The target is a pentapeptide repeat-containing protein from Bacillales.

Target sequence: MTNKDVTAKGMDLTKSDLKNFDLQATDLKYGKFYYSNLKATDYSQSDLTGCSFKCSNLDDAVFYGASLNKAIFDKSDLKNASF

Starting minibinder sequence: MMSKELRKKYIDFLRMVIGEDKFPLSKESMKMLSEFLENVDDDTIDDFIVIYIIILNRAASKYLENNPESEDYEKIKKKLKKIKELLKEVEEEQ

The two are predicted to dock like this:
Amino acid sequence: MTNKDVTAKGMDLTKSDLKNFDLQATDLKYGKFYYSNLKATDYSQSDLTGCSFKCSNLDDAVFYGASLNKAIFDKSDLKNASF
Amino acid sequence: MMSKELRKKYIDFLRMVIGEDKFPLSKESMKMLSEFLENVDDDTIDDFIVIYIIILNRAASKYLENNPESEDYEKIKKKLKKIKELLKEVEEEQ
Repeated sequence: MTNKDVTAKGMDLTKSDLKNFDLQATDLKYGKFYYSNLKATDYSQSDLTGCSFKCSNLDDAVFYGASLNKAIFDKSDLKNASF
Repeated sequence: MMSKELRKKYIDFLRMVIGEDKFPLSKESMKMLSEFLENVDDDTIDDFIVIYIIILNRAASKYLENNPESEDYEKIKKKLKKIKELLKEVEEEQ
């Protein structure tokens, strides 16, 4: 089941705290998540093309079925992240 | 960038969700939203406000999909309609 009619591309979410949120099936292309707490955030089926997660906490985050082309994970934490 | 008018509509909607209505958002997520709203000001980046509307959109949509016979169904559906209106207004302000 895909809910791709929601679009939020190019968002600046630097230093955000979105831990534990359900962001499944969301168009987040080119989002900036620098220095963010994204622990256990669910991005299943989301379009994360071109997103940057530099220096963010993605421990336990879920990316099942997500599009990650050109996504940047430099210096991020990915312990137990699911793909 | 959001107009000040649209920004206020977003914030007012988020405050309504917190204080007065049951919404299918976890207790932890509701607490995080409440803390965000306590600290929101004119310097808050617009997209921090928009991402919460997107989160509510997902939560309401998932609830309606999974609970077609809930006694809260029509109430949540009405809120989802409002959420989608807010999201369309952001796209129109380009």

Every structure and every effect on binding described here is computed by a model, not measured.

## Step 1: Position 61

The first change is Ser61→Gly in binder helix 3, where serine has no consistent target contact. It is predicted to be tolerated, without gain, so the starting design remains the parent sequence, the one to beat. Gly61 grazes target Met1, which binder Leu80 now also meets.

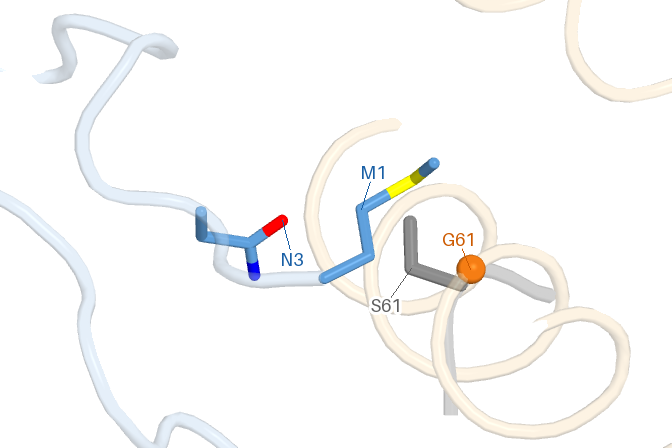
Ser61→Gly beside target Met1 and Asn3, with the old side chain gray, the new residue orange and the target blue. Throughout, dashed lines are the polar contacts of just the one model drawn; the text counts only contacts that most of the models share.

## Step 2: Positions 29 and 48

Ser29→Ala comes with Phe48→Lys. The serine, in helix 2, rests against target Phe21, and the phenylalanine, in helix 3, covers target Leu13 and Ser16. The pair is expected to help and enters the parent sequence. Ala29 still meets Phe21, while Lys48 hydrogen-bonds to the backbone of target Thr14. A methyl group may suit the aromatic ring, and an amine the exposed backbone, but neither change is tested alone.

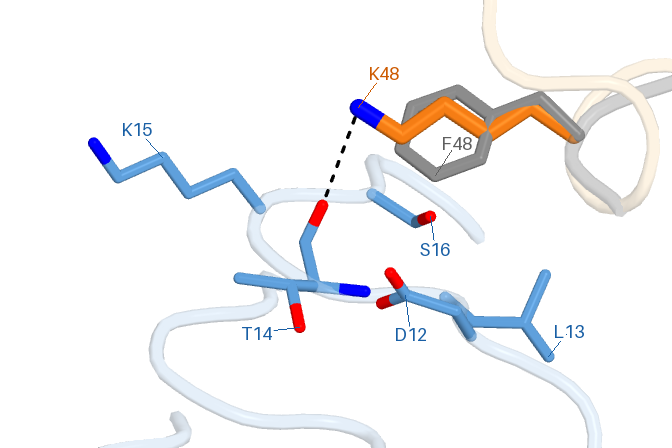
Phe48→Lys beside target residues Asp12 through Ser16.

## Step 3: Position 45

Ile45→Ser alters a binder loop residue that only brushes target Asp12. The model sees little difference, and the parent sequence stands. Serine is just as peripheral, which may explain the indifference, although binder Glu28 stops leaning on target Asn20.

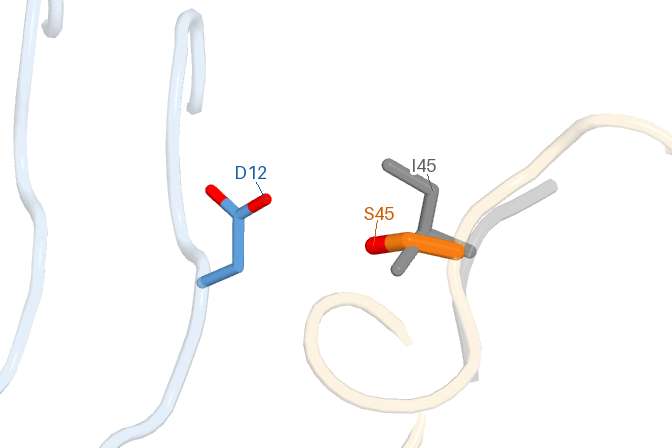
Ile45→Ser near target Asp12.

## Step 4: Positions 28 and 51

Glu28→Gln is paired with Ile51→Leu. Glu28 touches and hydrogen-bonds to target Asn20, while Ile51 sits among target Met11, Leu13 and Leu18. The variant is inferior by the score and is dropped. Both new residues keep those partners, and binder Ile45 and Lys48 even add contacts, so the contacts leave the decline unexplained.

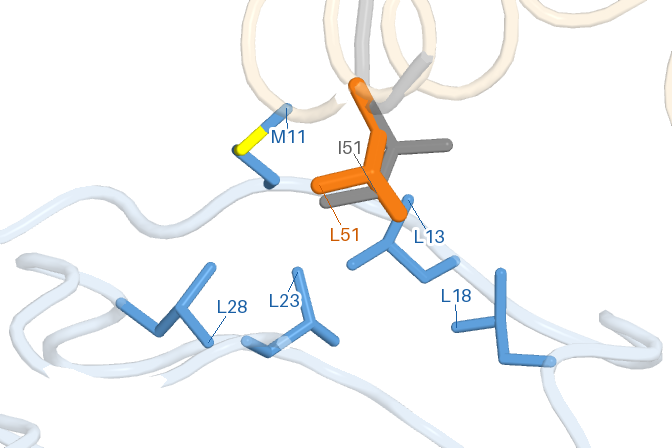
Ile51→Leu among target Met11, Leu13, Leu18, Leu23 and Leu28.

## Step 5: Position 51

Ile51→Val shortens the side chain facing target Met11, Leu13 and Leu18. This is expected to hurt, so isoleucine stays. Valine reaches both leucines but loses Met11. It keeps isoleucine's branching with one carbon fewer, and probably underfills this hydrophobic patch.

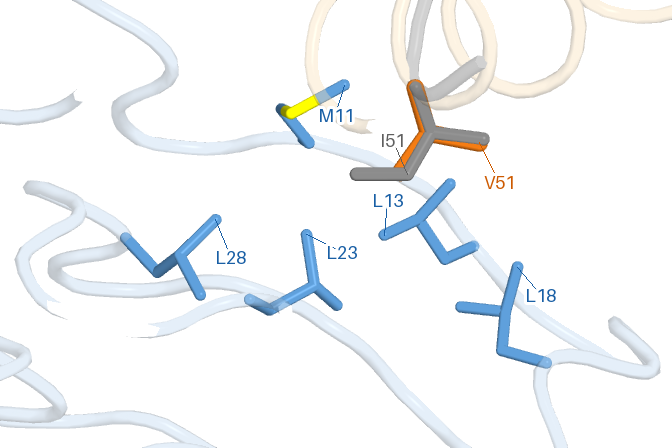
Ile51→Val facing target Met11, Leu13, Leu18, Leu23 and Leu28.

## Step 6: Position 58

Arg58→Glu reverses the charge of a helix 3 residue that lies against target Asp22 and Gln24 and forms a salt bridge with the aspartate. By the model, the variant is far less likely to bind, and it is discarded. It cannot be placed reliably on the target. Repulsion between the new carboxylate and Asp22 is a likely cause.

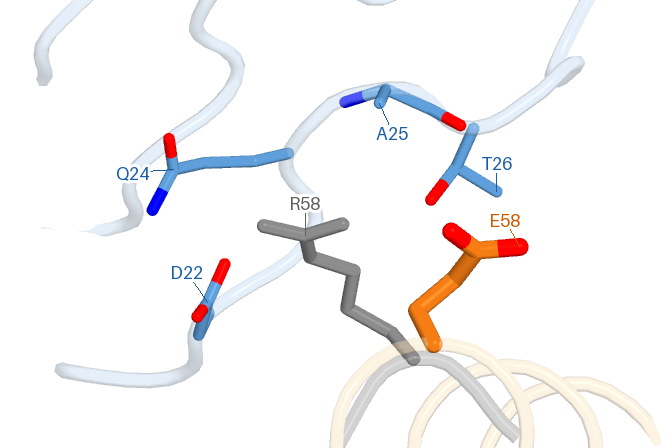
Arg58→Glu, overlaid on the parent's pose, near target Asp22, Gln24, Ala25 and Thr26.

## Step 7: Positions 28, 29, 52 and 55

This step combines Glu28→Phe, Ala29→Val, Tyr52→Lys and Ile55→Phe. Glu28 contacts target Asn20, the others surround target Phe21, and Ile55 also reaches target Leu23. The set is predicted to be severely damaging and is not kept. No dependable binding arrangement emerges. Reshaping so much around Phe21 may spoil its fit, but no single change can be blamed.

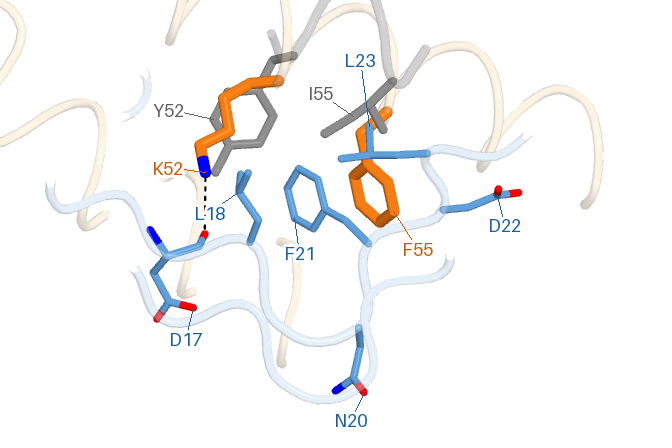
Ile55→Phe and Tyr52→Lys near target Leu18, Asn20, Phe21 and Leu23.

## Step 8: Positions 52 and 62

Tyr52→Ile replaces a ring that meets target Phe21, and Lys62→Glu replaces a salt-bridge partner of target Asp22. The result is far inferior by the score, leaving the parent sequence in place. The model is unsure where this binder sits. Another acid near Asp22 plausibly repels it, though losing the ring may also matter.

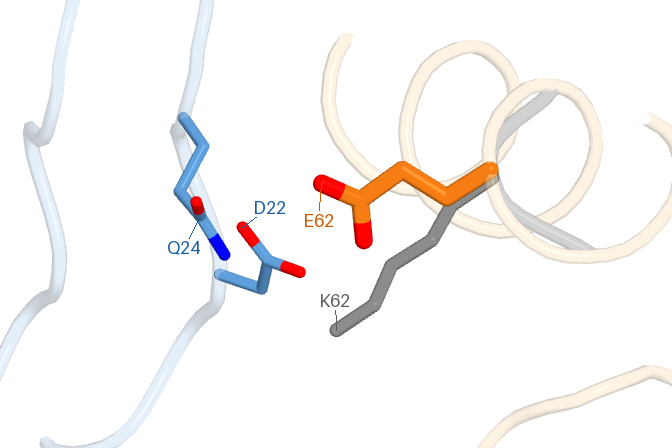
Lys62→Glu, overlaid on the parent's pose, beside target Asp22 and Gln24.

## Step 9: Positions 28, 47, 50 and 52

The changes are Glu28→Gln, Asp47→Met, Val50→Phe and Tyr52→Phe. Asp47 and Val50 both touch target Met11, and Asp47 hydrogen-bonds to the backbone of target Asp12. Glu28 and Tyr52 meet target Asn20 and Phe21, respectively. Together the changes are expected to hurt greatly, and none is retained. The modelled complex is too uncertain to give contacts. Losing the backbone bond or crowding Met11 could be responsible.

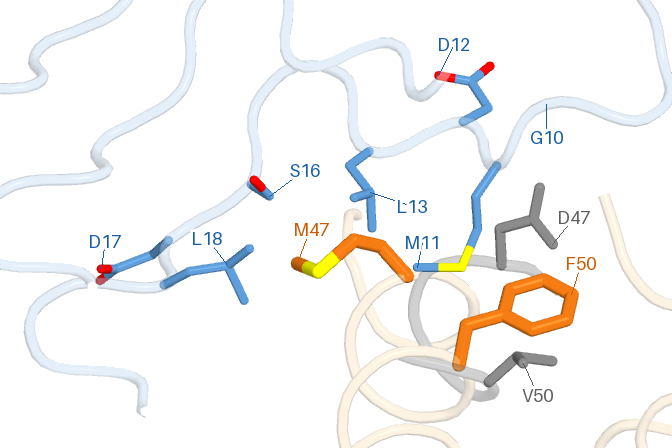
Asp47→Met and Val50→Phe around target Gly10, Met11, Asp12 and Leu13.

## Step 10: Position 62

Lys62→Arg exchanges the base that pairs with target Asp22. The predicted effect is neutral, so lysine stays. Arginine preserves the salt bridge and also lies against the aspartate, suggesting that either positive side chain can serve here. Binder Glu28 loses its packing against target Asn20.

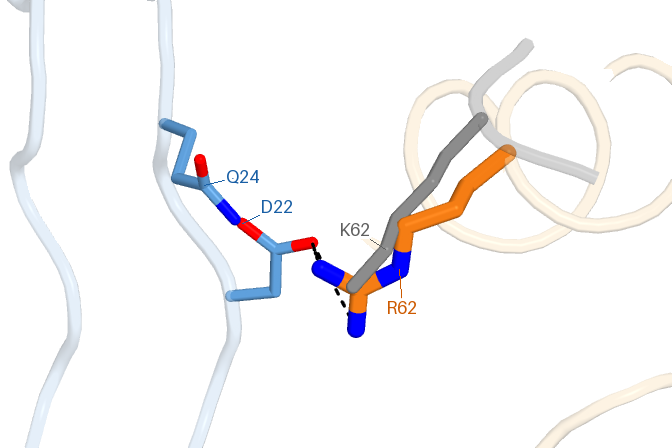
Lys62→Arg next to target Asp22 and Gln24.

## Step 11: Position 58 again

Arg58→Asp puts a short acid in place of the arginine that contacts target Asp22 and Gln24. It is predicted to be highly damaging and is rejected. As with glutamate, the model finds no convincing placement. Acids of different lengths fare alike, pointing to negative charge near Asp22 as the probable problem.

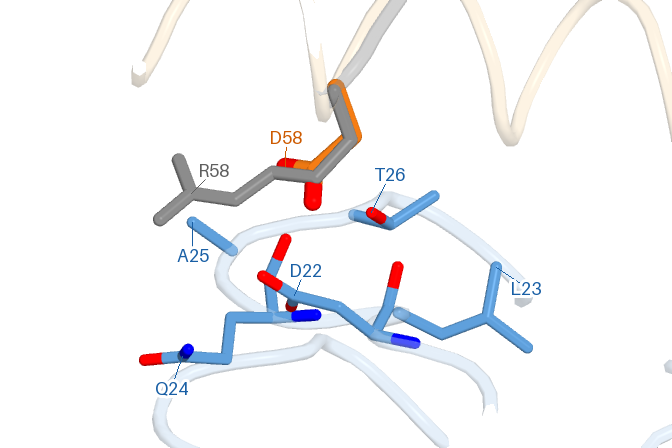
Arg58→Asp, overlaid on the parent's pose, beside target Asp22 through Thr26.

## Step 12: Position 55

Ile55→Phe now appears alone, at a site touching target Phe21 and Leu23. The variant is about as likely to bind, by the model, and the parent sequence is unchanged. Phe55 keeps Phe21 but not Leu23, while binder Glu28 and Ala29 lose their packing against target Asn20 and Phe21. The larger ring may offset these losses. By itself, this change does not account for step 7.

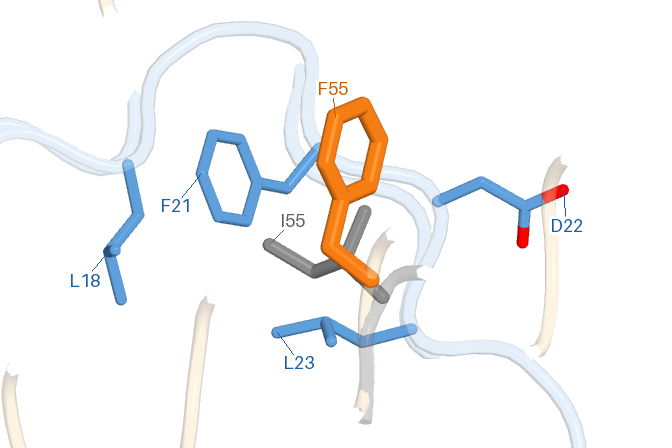
Ile55→Phe among target Leu18, Phe21, Asp22 and Leu23.

## Step 13: Positions 45, 52, 54 and 61

Ile45→Ser, Tyr52→His, Ile54→Val and Ser61→Thr arrive together. Beforehand, Ile45 skims target Asp12, Tyr52 meets target Phe21, Ile54 meets target Met11, and Ser61 has no regular partner. The combination is predicted to be advantageous and becomes the parent sequence.

His52 keeps a ring against Phe21, Val54 contacts target Val6 instead of Met11, and Ser45 remains marginal. Thr61 grazes target Asp5, which gains a salt bridge with binder Lys84. A better fit near the target's N-terminus may contribute. Ile45→Ser was neutral alone, but the other changes cannot be separated.

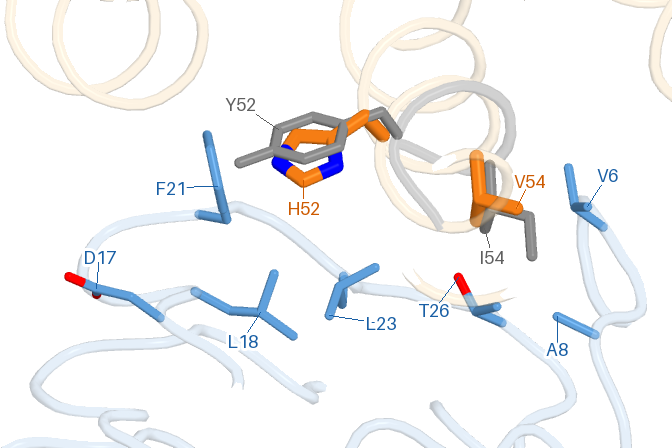
Ile54→Val and Tyr52→His with target Val6, Ala8, Leu18, Phe21 and Leu23.

## Step 14: Positions 45 and 55

Ser45→Thr alters the loop residue just within reach of target Asp12, and Ile55→Leu alters a partner of target Phe21 and Leu23. The model makes this variant less likely to bind, and it is set aside. Thr45 stays peripheral, Leu55 loses Leu23, and binder Ala29 loses Phe21. Phe55 brought those same losses without penalty in an earlier parent, so they do not fully explain this outcome.

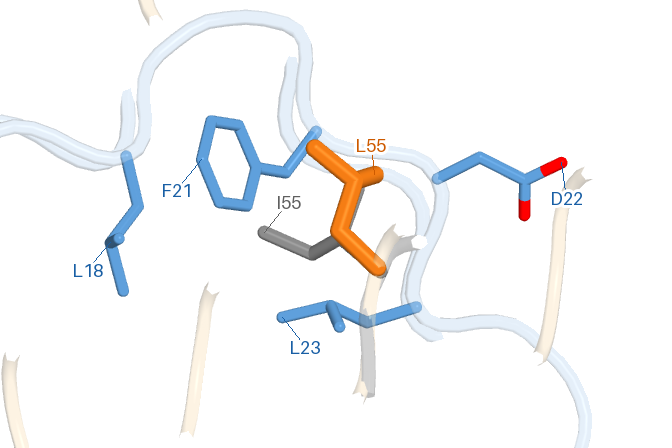
Ile55→Leu beside target Leu18, Phe21, Asp22 and Leu23.

## Step 15: Position 32

Met32→Asn puts a short amide in helix 2, where methionine lies across target Asp17, Lys19 and Phe21. The variant is superior by the score and becomes the parent sequence. Asn32 retains the Phe21 contact and hydrogen-bonds to the backbones of Asp17 and Lys19 and to the Asp17 side chain. Binder Glu35 gains a salt bridge with Lys19, though it also approaches the like-charged Asp17. An amide both donates and accepts hydrogen bonds, which probably suits this polar stretch better than methionine does.

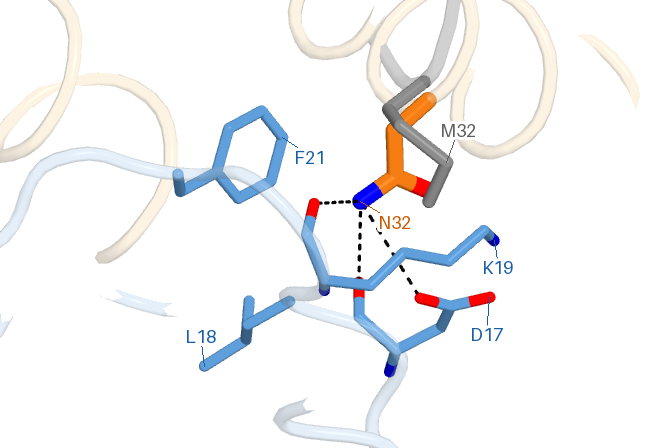
Met32→Asn against target Asp17, Leu18, Lys19 and Phe21.

## Step 16: Positions 28, 51, 87 and 91

Glu28→Gln and Ile51→Met accompany Leu87→Trp and Glu91→Tyr. Glu28 touches target Asn20, and Ile51 nestles among target Met11, Leu13, Leu18 and Leu23. In helix 4, Leu87 meets target Val6 and Glu91 meets target Thr7. The set is expected to hurt and is not carried forward.

Gln28 keeps its partner, Met51 extends to target Ala8 and Leu28, and Trp87 adds target Asp5 and a hydrogen bond to the Thr7 backbone. However, Tyr91 has no lasting contact, and binder Arg58 loses its salt bridge with target Asp22. The added bulk may shift the binder, so more contacts need not mean a better fit.

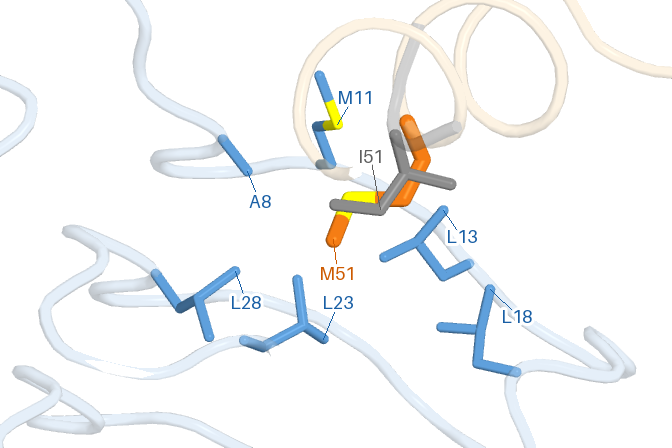
Ile51→Met among target Ala8, Met11, Leu13, Leu18, Leu23 and Leu28.

## Step 17: Positions 35, 58, 84 and 91

Here the changes are Glu35→Lys, Arg58→Gly, Lys84→Ala and Glu91→Lys. Glu35 lies by target Asp17 and Lys19, Arg58 engages target Asp22 and Gln24, Lys84 now only brushes target Thr2 and Val6, and Glu91 meets target Thr7. The combination is predicted to be tolerated but no better, so the parent sequence holds.

Lys35 pairs with Asp17 while nearing the like-charged Lys19, Ala84 grazes target Met1, and Lys91 has no stable partner. New hydrogen bonds join the Gly58 backbone to target Asn3, binder Asn32 to Lys19, and binder Thr61 to the Met1 backbone. These may compensate for the missing arginine, which is evidently dispensable in this company.

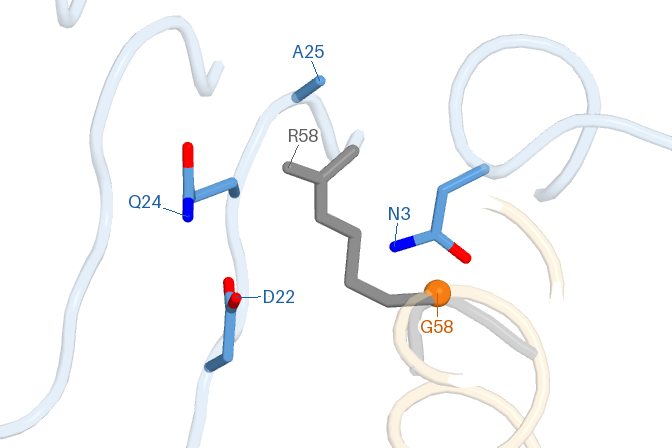
Arg58→Gly with target Asn3, Asp22, Gln24 and Ala25.

## What the target asks of a binder

The best design comes from step 15 and is far more likely to bind than the start, by the model, with a confidently predicted interface. It carries Ser29→Ala, Met32→Asn, Ile45→Ser, Phe48→Lys, Tyr52→His, Ile54→Val and Ser61→Thr.

Final sequence: MMSKELRKKYIDFLRMVIGEDKFPLSKEAMKNLSEFLENVDDDTSDDKIVIHIVILNRAATKYLENNPESEDYEKIKKKLKKIKELLKEVEEEQ

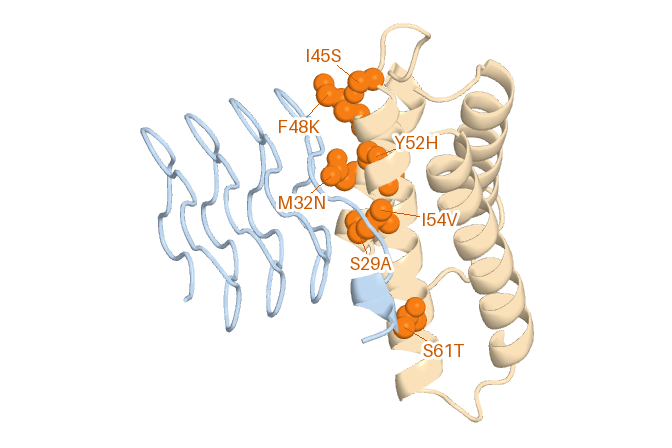
The final complex, with the target pale blue, the binder pale orange and side chains that differ from the start as orange spheres.

The predictions favor a hydrophobic center on binder helix 3. Ile51 fits target Met11, Leu13, Leu18 and Leu23, flanked by binder Val50, Val54 and Ile55. Target Phe21 is accommodated by a small residue at binder position 29, a ring at 52, and isoleucine or phenylalanine at 55. From helix 4, Leu87 joins Val54 against target Val6.

Around this center, they favor polar side chains that reach the target's backbone, most clearly Asn32, alongside Asp47 and Lys48. Positive residues at binder positions 58 and 62 suit target Asp22, although glycine at 58 is tolerated amid other changes. The clearest things to avoid are an acid at 58 and shortening Ile51 to valine. An acid at 62 and extensive remodelling around target Met11 or Phe21 also look unfavorable, though that evidence comes only from combined changes.